User: The target is RNA 2',3'-cyclic phosphodiesterase from Paenibacillaceae.
Target sequence: MELFVAIDFHARVLNELNQIKNYLTKHDNMGIFEPTENYHLTLLYLNQLDDHQSVIEKLENIKHSRFHLQLNQLGSFENADGNVLWINVKNELEALDELQQKIKQELASLYVPSDHSSFYPHITLSYGHKIGKATEEVFLACKINEVVIRILNFHLYEVLNTGKGKRFKKMATFMLEPNPKGG
Starting binder, a 92-residue minibinder: MPKIKLFGKMEFYAEDLGFRLRRLAREVAPEDRPYVERVLEALARAASRSREAFVREMTAALEREIALSPPGSLAARGLQDLLDSLRRTFGV

The two are predicted to dock like this:
């Protein structure tokens, strides 16, 4: 099974992401946009694993308070094979980083890392972009509303290859603990 | 390391750069942390400045600490990736 750990989003965040996608598709973009159901922020990619039940059992050990993020800015990973367009996040980034580190440490014995890149939180919008000067002007002009993202849980996902492209199945959900200040 | 480029206002880039620097500081060898931490100190001073001053001051700080870092170290490579990202983002 191809597995990863991620957070997903409630309707207000999905609506904002869709507004950004609609803006970008109207303005001569040259990428393959993710469907709305695929929007996520990856915390850890596990690659191929046969024992998803051990992953679930270890993830249940994680204790972490709820926190908030906000959408920030458009960005890209620049690659020879085509650019990945995404939105990064801001606000309680240290809380996000601590959660990611707990997940990584808890699962360290169960998976083989696919790369050595540092964690960079982002929400992929599209891939296969060829970014030229006119495309950059569209990205710079894109308005991103400051939508609060409440982080209440995280999930284990399986990657499914479908006739419509990749889709993600929630295998399990792990709840974060209420913030003592009413978070 | 992915080649990152941002499209937006300098203040949002500054917050993102701070996160990336703090994470790098945690990953480098303890003896190399001061190189990354001095860039963080420069960021704290530059984040309230004009866009042009921010880019100038952060470029200078990154170049300085890269030059001081042991060649081939994670500190040198990580700071170089950040300098390259800053140059791509601001067109310098």
């Amino acid at each position: 099974m191809e597995l990863f750990v991620a957070i997903d989003f409630h309707a207000r965040v999905l609506n904002e992401l869709n507004q950004i996608k609609n803006y970008l598709t109207k303005h001569d973009n040259m990428g393959i946009f993710e469907p709305t159901e695929n929007y996520h922020l990856t915390l850890l990619y596990l690659n191929q694993l046969d024992d998803h039940q051990s992953v679930i059992e270890k993830l249940e050990n994680i204790k972490h308070s709820r926190f908030h993020l906000q959408l920030n800015q458009l960005g890209s990973f620049e690659n020879a094979d085509g650019n990945v367009l995404w939105i990064n996040v801001k606000n309680e980034l240290e809380a996000l980083d601590e959660l990611q580190q707990k997940i990584k440490q808890e699962l360290a014995s169960l998976y083989v890392p696919s790369d050595h890149s540092s964690f960079y939180p982002h929400i992929t919008l599209s891939y296969g972009h060829k970014i030229g000067k006119a495309t950059e002007e569209v990205f710079l002009a894109c308005k991103i509303n400051e939508v609060v993202i409440r982080i209440l849980n995280f999930h284990l996902y399986e990657v499914l290859n479908t006739g419509k492209g990749k889709r993600f199945k929630k295998m399990a959900t792990f709840m974060l603990e209420p913030n003592p200040k009413g978070g | 390391m992915p080649k990152i480029k941002l499209f937006g206002k300098m203040e949002f880039y500054a917050e993102d750069l701070g996160f990336r620097l703090r994470r790098l500081a945690r990953e480098v060898a303890p003896e190399d942390r001061p190189y990354v931490e001095r860039v963080l100190e420069a960021l704290a001073r530059a984040a309230s400045r004009s866009r042009e001053a921010f880019v100038r001051e952060m470029t200078a700080a990154l170049e300085r600490e890269i030059a001081l870092s042991p060649p081939g170290s994670l500190a040198a490579r990580g700071l170089q990736d950040l300098l390259d990202s800053l140059r791509r983002t601001f067109g310098v």
Both the structures and the verdicts on binding discussed here come from computation, not from laboratory measurement. Suppose D16L+R88N were introduced into the binder. What would happen to its predicted binding?

Model: D16 sits on the binder's helix 1, where it hydrogen-bonds to the target's N88 and Y120. R88, on helix 4, makes only marginal contact with the target's E78. The pair would probably weaken predicted binding, so the starting design stays as the template. L16 still lies against Y120, but both hydrogen bonds are gone, and the binder's N88 is as marginal as the arginine was. A likely reason is that leucine, being nonpolar, cannot replace aspartate's polar contacts, though the two changes were not separated.

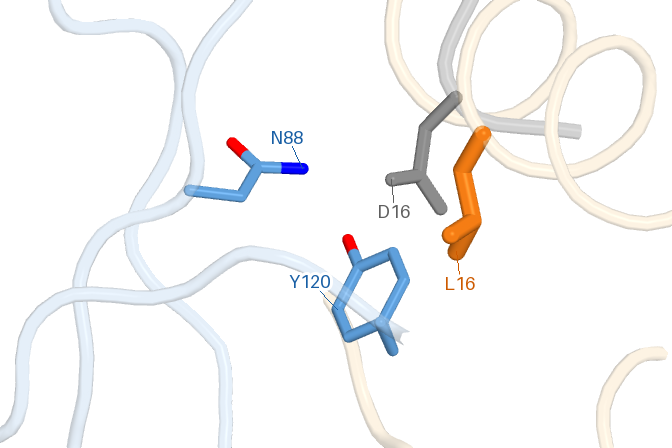
D16L beside the target's N88 and Y120, with the old side chain in gray, the new one in orange and the target's residues in blue. Here and below, any dashes link polar atoms that lie close in one sampled model; the text goes by what most predictions agree on, which may be fewer bonds.

User: Could you describe how the F7V candidate fares against the target in the predictions, compared with the template?

Model: F7 is on strand 1 of the binder. Its backbone hydrogen-bonds with the backbone of the target's L74, and the residue touches L74, G75, E136, F139 and L140. The candidate fares worse in the predictions, and the template is unchanged. V7 keeps no steady contact with the target, and even the backbone pairing is lost. Valine is much smaller than phenylalanine and has no aromatic ring, so it probably cannot fill the same space.

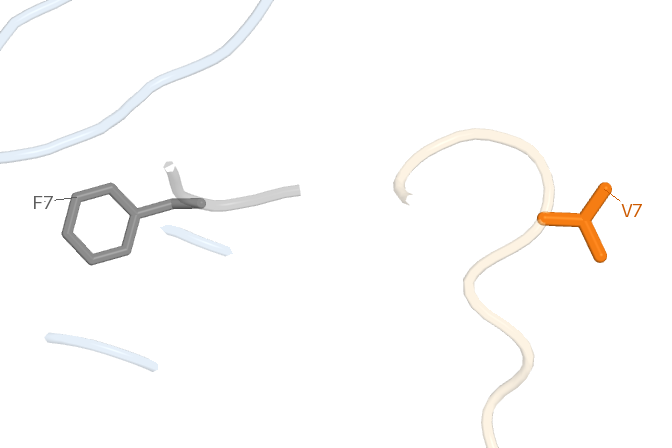
F7V, with the old binder laid onto the new pose and no target residue close enough to be drawn.

User: And K3Y? Is that candidate predicted to have improved binding to the target?

Model: K3 lies in the loop just before strand 1. It pairs backbone to backbone with the target's E78 and also rests against that residue. No, predicted binding declines, and the template stays as it is. Y3 keeps both contacts with E78, but the binder shifts in its modelled pose. P2 no longer touches the target's F77, and R23 and E27 lose their hydrogen bonds to S118. Perhaps the bulkier tyrosine, which also lacks lysine's positive charge beside acidic E78, fits less comfortably here.

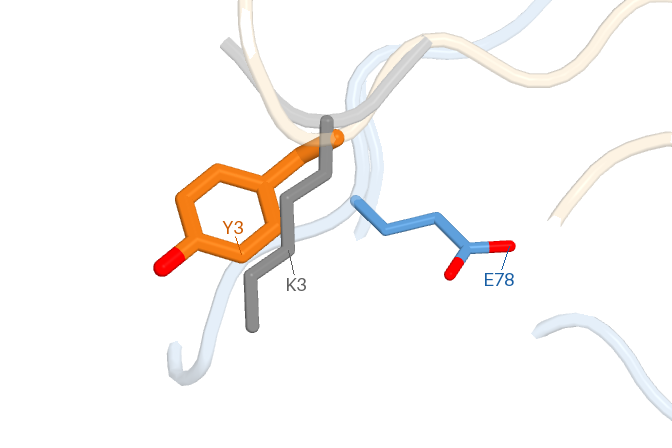
K3Y beside the target's E78.

User: Does the F19W+R88T candidate gain or lose predicted affinity for the target compared with the template?

Model: F19, on helix 1, touches the target's L93, D97 and P121. R88 again has only its marginal contact with E78. The candidate gains predicted affinity, so both changes are carried forward. W19 keeps the same three neighbors, and T88 is as marginal as the arginine was. Elsewhere, M1 now reaches the target's Y120, while F12 moves off N72. Tryptophan's larger aromatic surface may cover this patch better, but the pair alone cannot show which change helped.

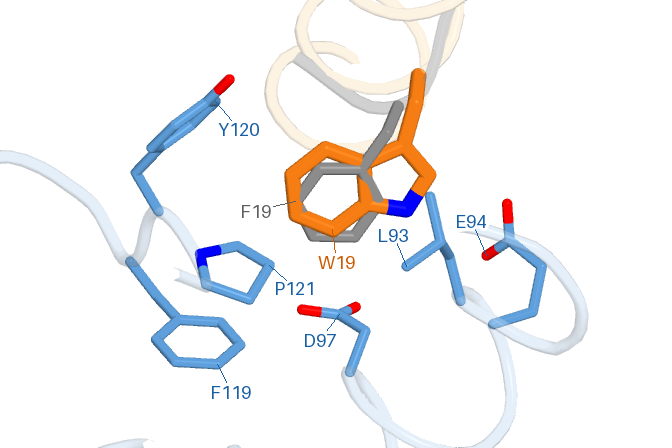
F19W among the target's L93, E94, D97, F119, Y120 and P121.

User: With W19 and T88 now in the template, suppose I4V were introduced. What would happen to predicted binding?

Model: I4 is on strand 1, with its side chain against the target's F77, W86 and Y120. Probably little change at all in predicted binding, so the template keeps I4. V4 touches the same three aromatic residues. Valine is only slightly smaller than isoleucine and just as nonpolar, which plausibly explains why the swap is tolerated.

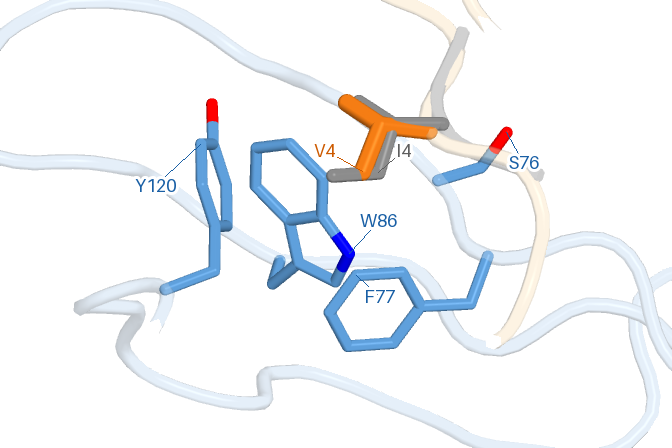
I4V beside the target's S76, F77, W86 and Y120.

User: How does the M1W candidate fare against the target in the predictions?

Model: M1 is at the very start of the binder, in a loop, touching the target's Y120. The candidate fares about equally in the predictions, and M1 stays in the template. W1 leaves Y120 and rests against the target's S118 instead. One contact is traded for another, so the extra aromatic bulk seems to bring no clear advantage at this chain end.

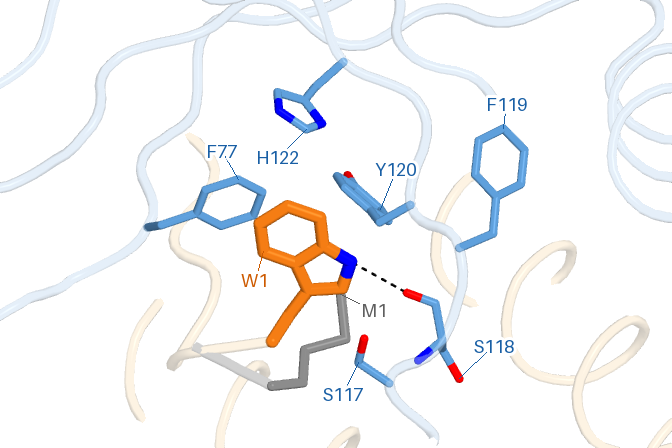
M1W near the target's F77, S117, S118, F119, Y120 and H122.

User: Comparing it with the template, is the F12A+R20F candidate predicted to have improved binding to the target?

Model: Both positions are on helix 1. F12 touches the target's Q73, and R20 lies against the target's Y120. No, predicted binding declines, and by a large margin, so neither change is kept. A12 still touches Q73 and F20 still touches Y120, so the direct contacts do not account for the size of the drop. Elsewhere, M1 loses Y120 and R22 loses its salt bridge with the target's E94. Removing R20's positive charge may contribute, but the pair leaves the blame unassigned.

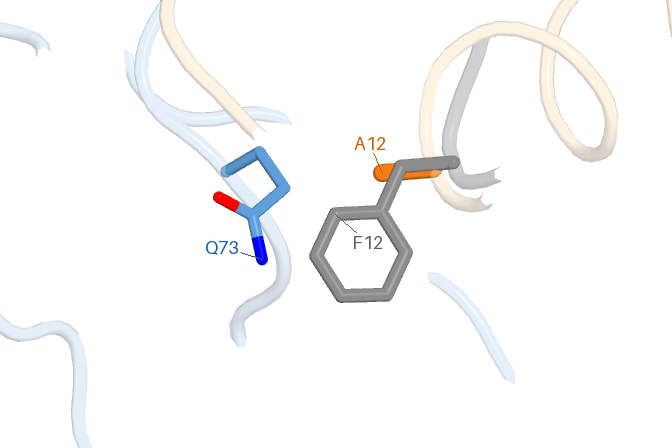
F12A beside the target's Q73.

User: Explain whether I4L+R23I gains or loses predicted affinity for the target.

Model: I4 has the aromatic neighbors F77, W86 and Y120. R23, on helix 1, forms a salt bridge with the target's D97, hydrogen-bonds to Q100 and touches F119. The candidate loses predicted affinity, and the template stands. L4 keeps all three of its neighbors. I23 still touches D97, but the salt bridge, the hydrogen bond and the F119 contact are gone. The loss of arginine's charge beside an acidic residue is the likelier cause, although the two changes were made together.

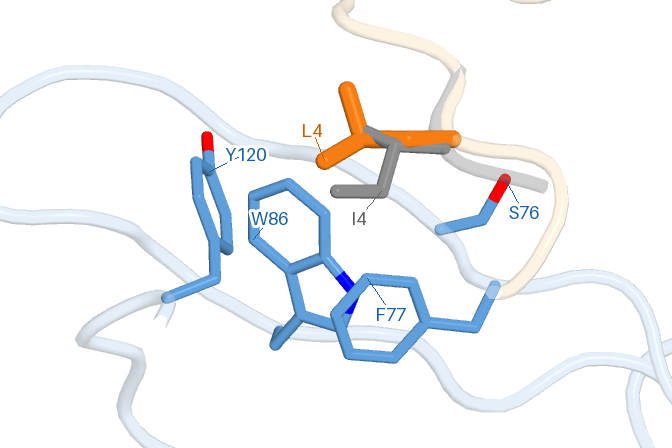
I4L beside the target's S76, F77, W86 and Y120.

User: Suppose F7H were introduced into the binder. What would happen to its predicted binding?

Model: In the current template, F7 pairs through its backbone with L74 of the target and touches L74, G75, E136 and F139. The change would probably weaken predicted binding, so F7 stays. H7 keeps the backbone pairing, gains a hydrogen bond to the target's S76 and touches I131, but no longer touches E136. M1 also loses Y120. Histidine is aromatic but smaller and more polar than phenylalanine, so it may suit this largely nonpolar spot less well, even with an added hydrogen bond.

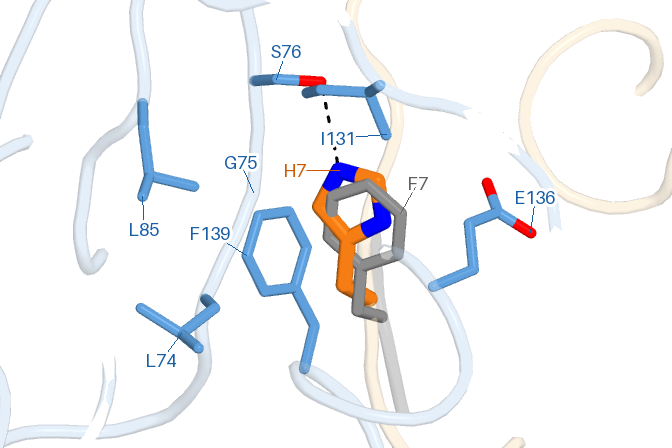
F7H among the target's L74, G75, S76, L85, I131, E136 and F139.

User: How does the P2L+D16S candidate compare with the template in the predictions?

Model: P2, in the loop before strand 1, touches the target's F77. D16 hydrogen-bonds to the target's N88 and Y120. The candidate fares far worse in the predictions, and the template is kept. L2 still touches F77. S16 keeps a hydrogen bond to Y120 but loses the one to N88, and R23 no longer rests against D97. Serine is shorter than aspartate and carries no charge, which may matter here, but the effect of P2L cannot be separated out.

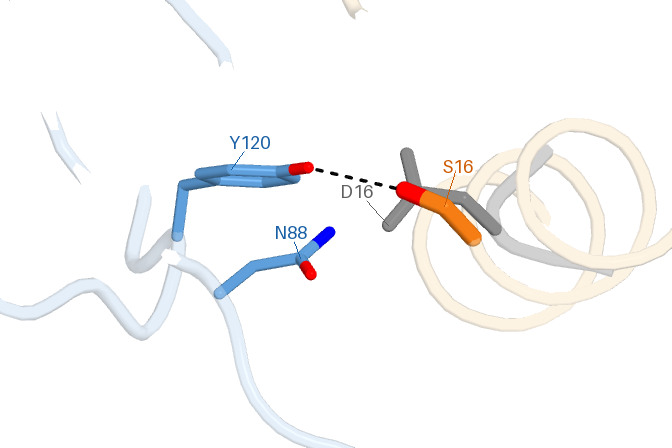
D16S beside the target's N88 and Y120.

User: Is the I4T+R20M candidate predicted to have improved binding to the target?

Model: I4 rests against F77, W86 and Y120 of the target, and R20 against Y120. No, predicted binding declines sharply, and both original residues stay. T4 keeps F77 and W86 but loses Y120, while M20 still touches Y120. Threonine is more polar than isoleucine and so a poorer match for aromatic neighbors, and methionine lacks arginine's charge. Either could be responsible, or both.

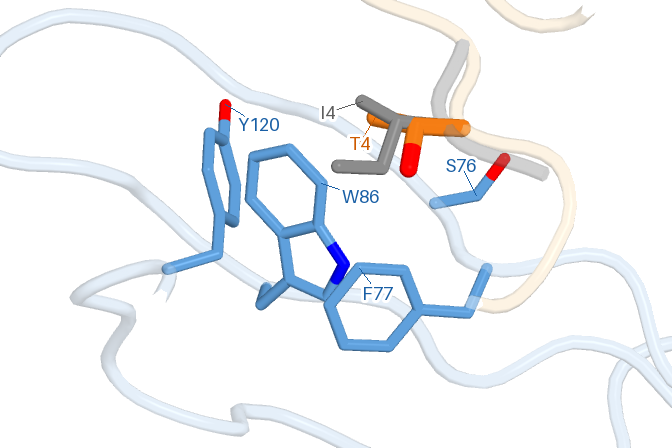
I4T beside the target's S76, F77, W86 and Y120.

User: Would F12D, on its own, gain or lose predicted affinity for the target?

Model: F12 is on helix 1, touching the target's Q73. The change gains predicted affinity, and D12 joins the template. D12 touches the same Q73, so the listed contacts hardly explain the gain. One possibility is charge: the target's K90 is close by, and a negative aspartate should suit it better than a phenyl ring does.

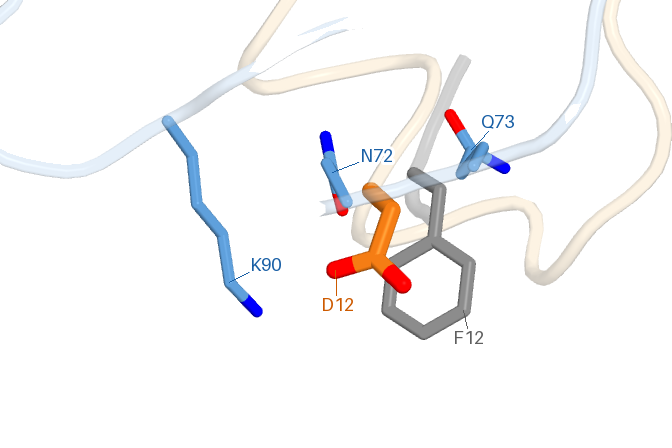
F12D near the target's N72, Q73 and K90.

User: With D12 in place, suppose K5Q were introduced. What would happen to predicted binding?

Model: K5, on strand 1, pairs backbone to backbone with the target's S76, and its side chain forms a salt bridge with E136. Probably little change at all in the predictions, so K5 stays. Q5 keeps the backbone pairing and hydrogen-bonds to E136 instead. Glutamine has no charge but is still polar, which is apparently enough to hold this contact.

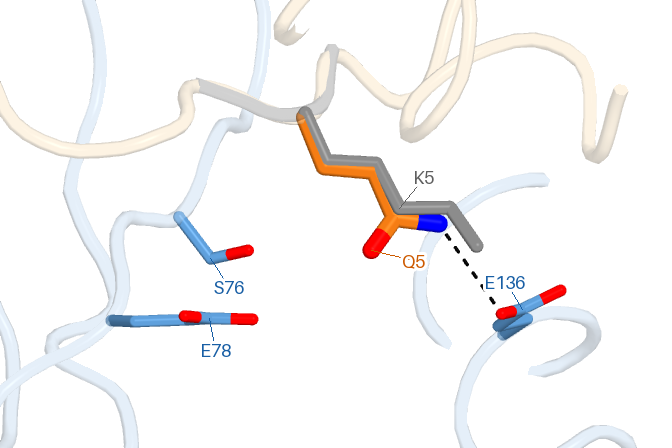
K5Q beside the target's S76, E78 and E136.

User: How does the T88R candidate fare against the template in the predictions?

Model: T88, on helix 4, has only a marginal contact with the target's E78. The candidate fares better in the predictions, and R88 is carried forward, restoring the residue the starting design had. R88 now lies against E78 and forms a salt bridge with it, and D12 also comes to touch the target's N72. The attraction between opposite charges is the natural explanation. It also suggests that F19W, not R88T, supplied the earlier predicted gain of that pair, though D12 had been added in between.

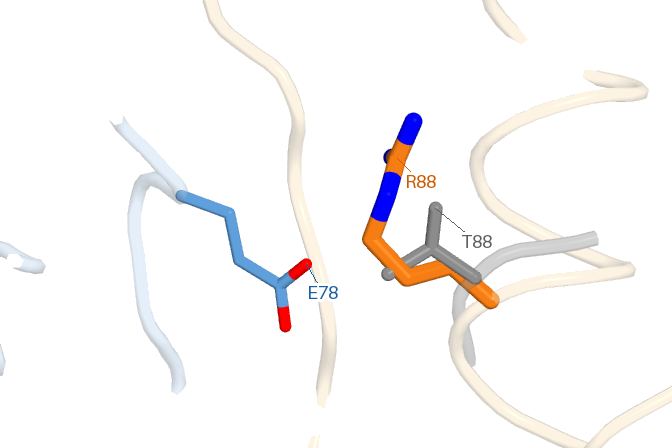
T88R beside the target's E78.

User: Comparing it with this template, is P2Q predicted to improve binding to the target?

Model: P2 touches the target's F77 from the loop before strand 1. No, predicted binding is on a par, and P2 stays. Q2 also touches F77. The contact survives the change from proline to a longer, polar side chain, so this position seems fairly tolerant.

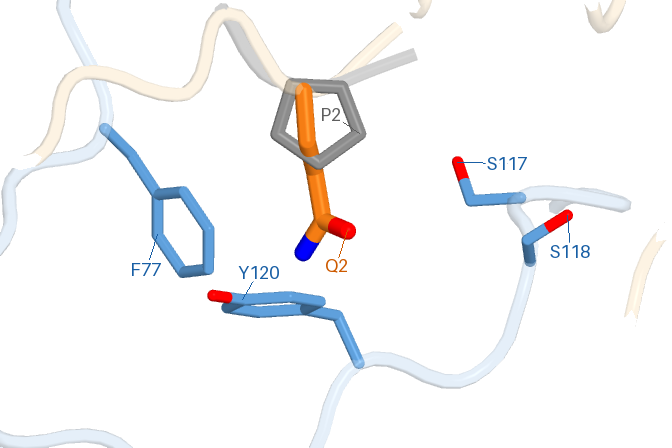
P2Q near the target's F77, S117, S118 and Y120.

User: Does A53E gain or lose predicted affinity for the target?

Model: A53 is on helix 3 and has no steady contact with the target. Neither; predicted affinity is conserved, and A53 stays. E53 makes no steady contact either. A residue outside the interface probably has little direct means of affecting it, even when it gains a charge.

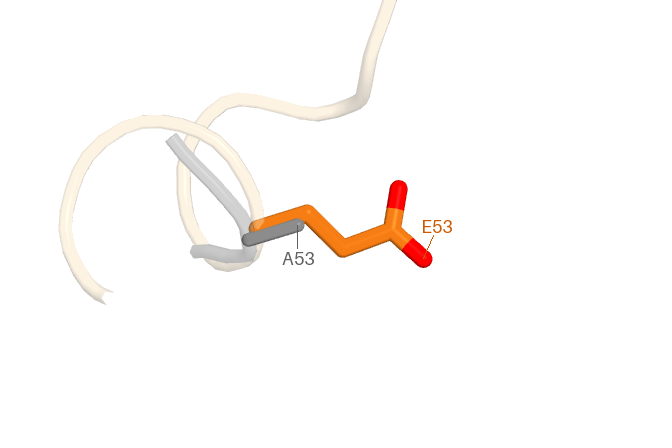
A53E on helix 3, with no target residue close enough to be drawn.

User: Which design is the overall best in the predictions, then?

Model: It is the template carrying F12D and F19W, with R88 back as it was at the start. It is predicted to bind far better than the starting design, and its modelled interface is confident. In this model D12 forms a salt bridge with the target's K90, and W19 touches F119 as well as L93, D97 and P121.
Final design: MPKIKLFGKMEDYAEDLGWRLRRLAREVAPEDRPYVERVLEALARAASRSREAFVREMTAALEREIALSPPGSLAARGLQDLLDSLRRTFGV

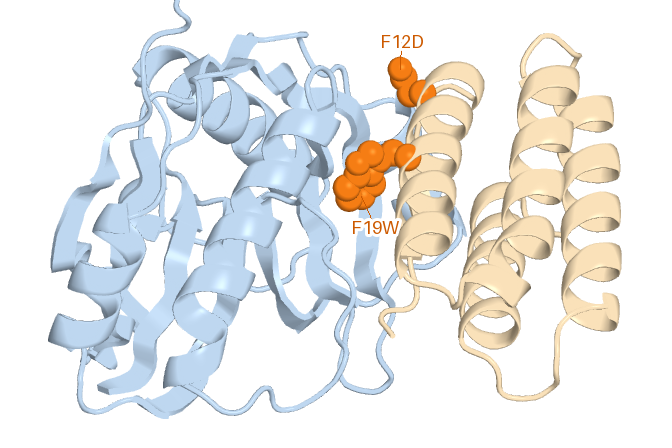
The whole final complex, with the target in pale blue, the binder in pale orange and the side chains that differ from the start as orange spheres.

User: So what does this target want from a binder?

Model: The predictions favor two surfaces working together: the binder's first strand, with the loop before it, and one face of helix 1.

On the strand, position 7 wants phenylalanine, since both valine and histidine are predicted to be worse. Position 4 wants a nonpolar side chain against F77, W86 and Y120. Isoleucine and valine do about equally well, while leucine and threonine appeared only in losing pairs. Position 5 works with something polar for E136, either lysine or glutamine. Position 3 favors lysine over tyrosine beside E78. Positions 1 and 2 look more forgiving, although P2L was part of a pair that fell far behind.

On helix 1, position 19 appears to favor tryptophan, and position 12 favors aspartate near K90. Keeping D16, R20 and R23 is the safer course: every replacement tried there was in a losing pair, so the evidence is suggestive, not clean. R22 and R26 form salt bridges with the acidic E94 and D97 in the final model, but neither was varied. On helix 4, arginine at position 88 is favored over threonine for E78.

The things to avoid are shrinking or polarizing the side chain at position 7, and giving up positive charge opposite the target's acidic residues without a polar substitute. Matching contacts are no guarantee either, because several weaker candidates kept most of theirs. Changes outside the interface, such as A53E, are expected to matter little.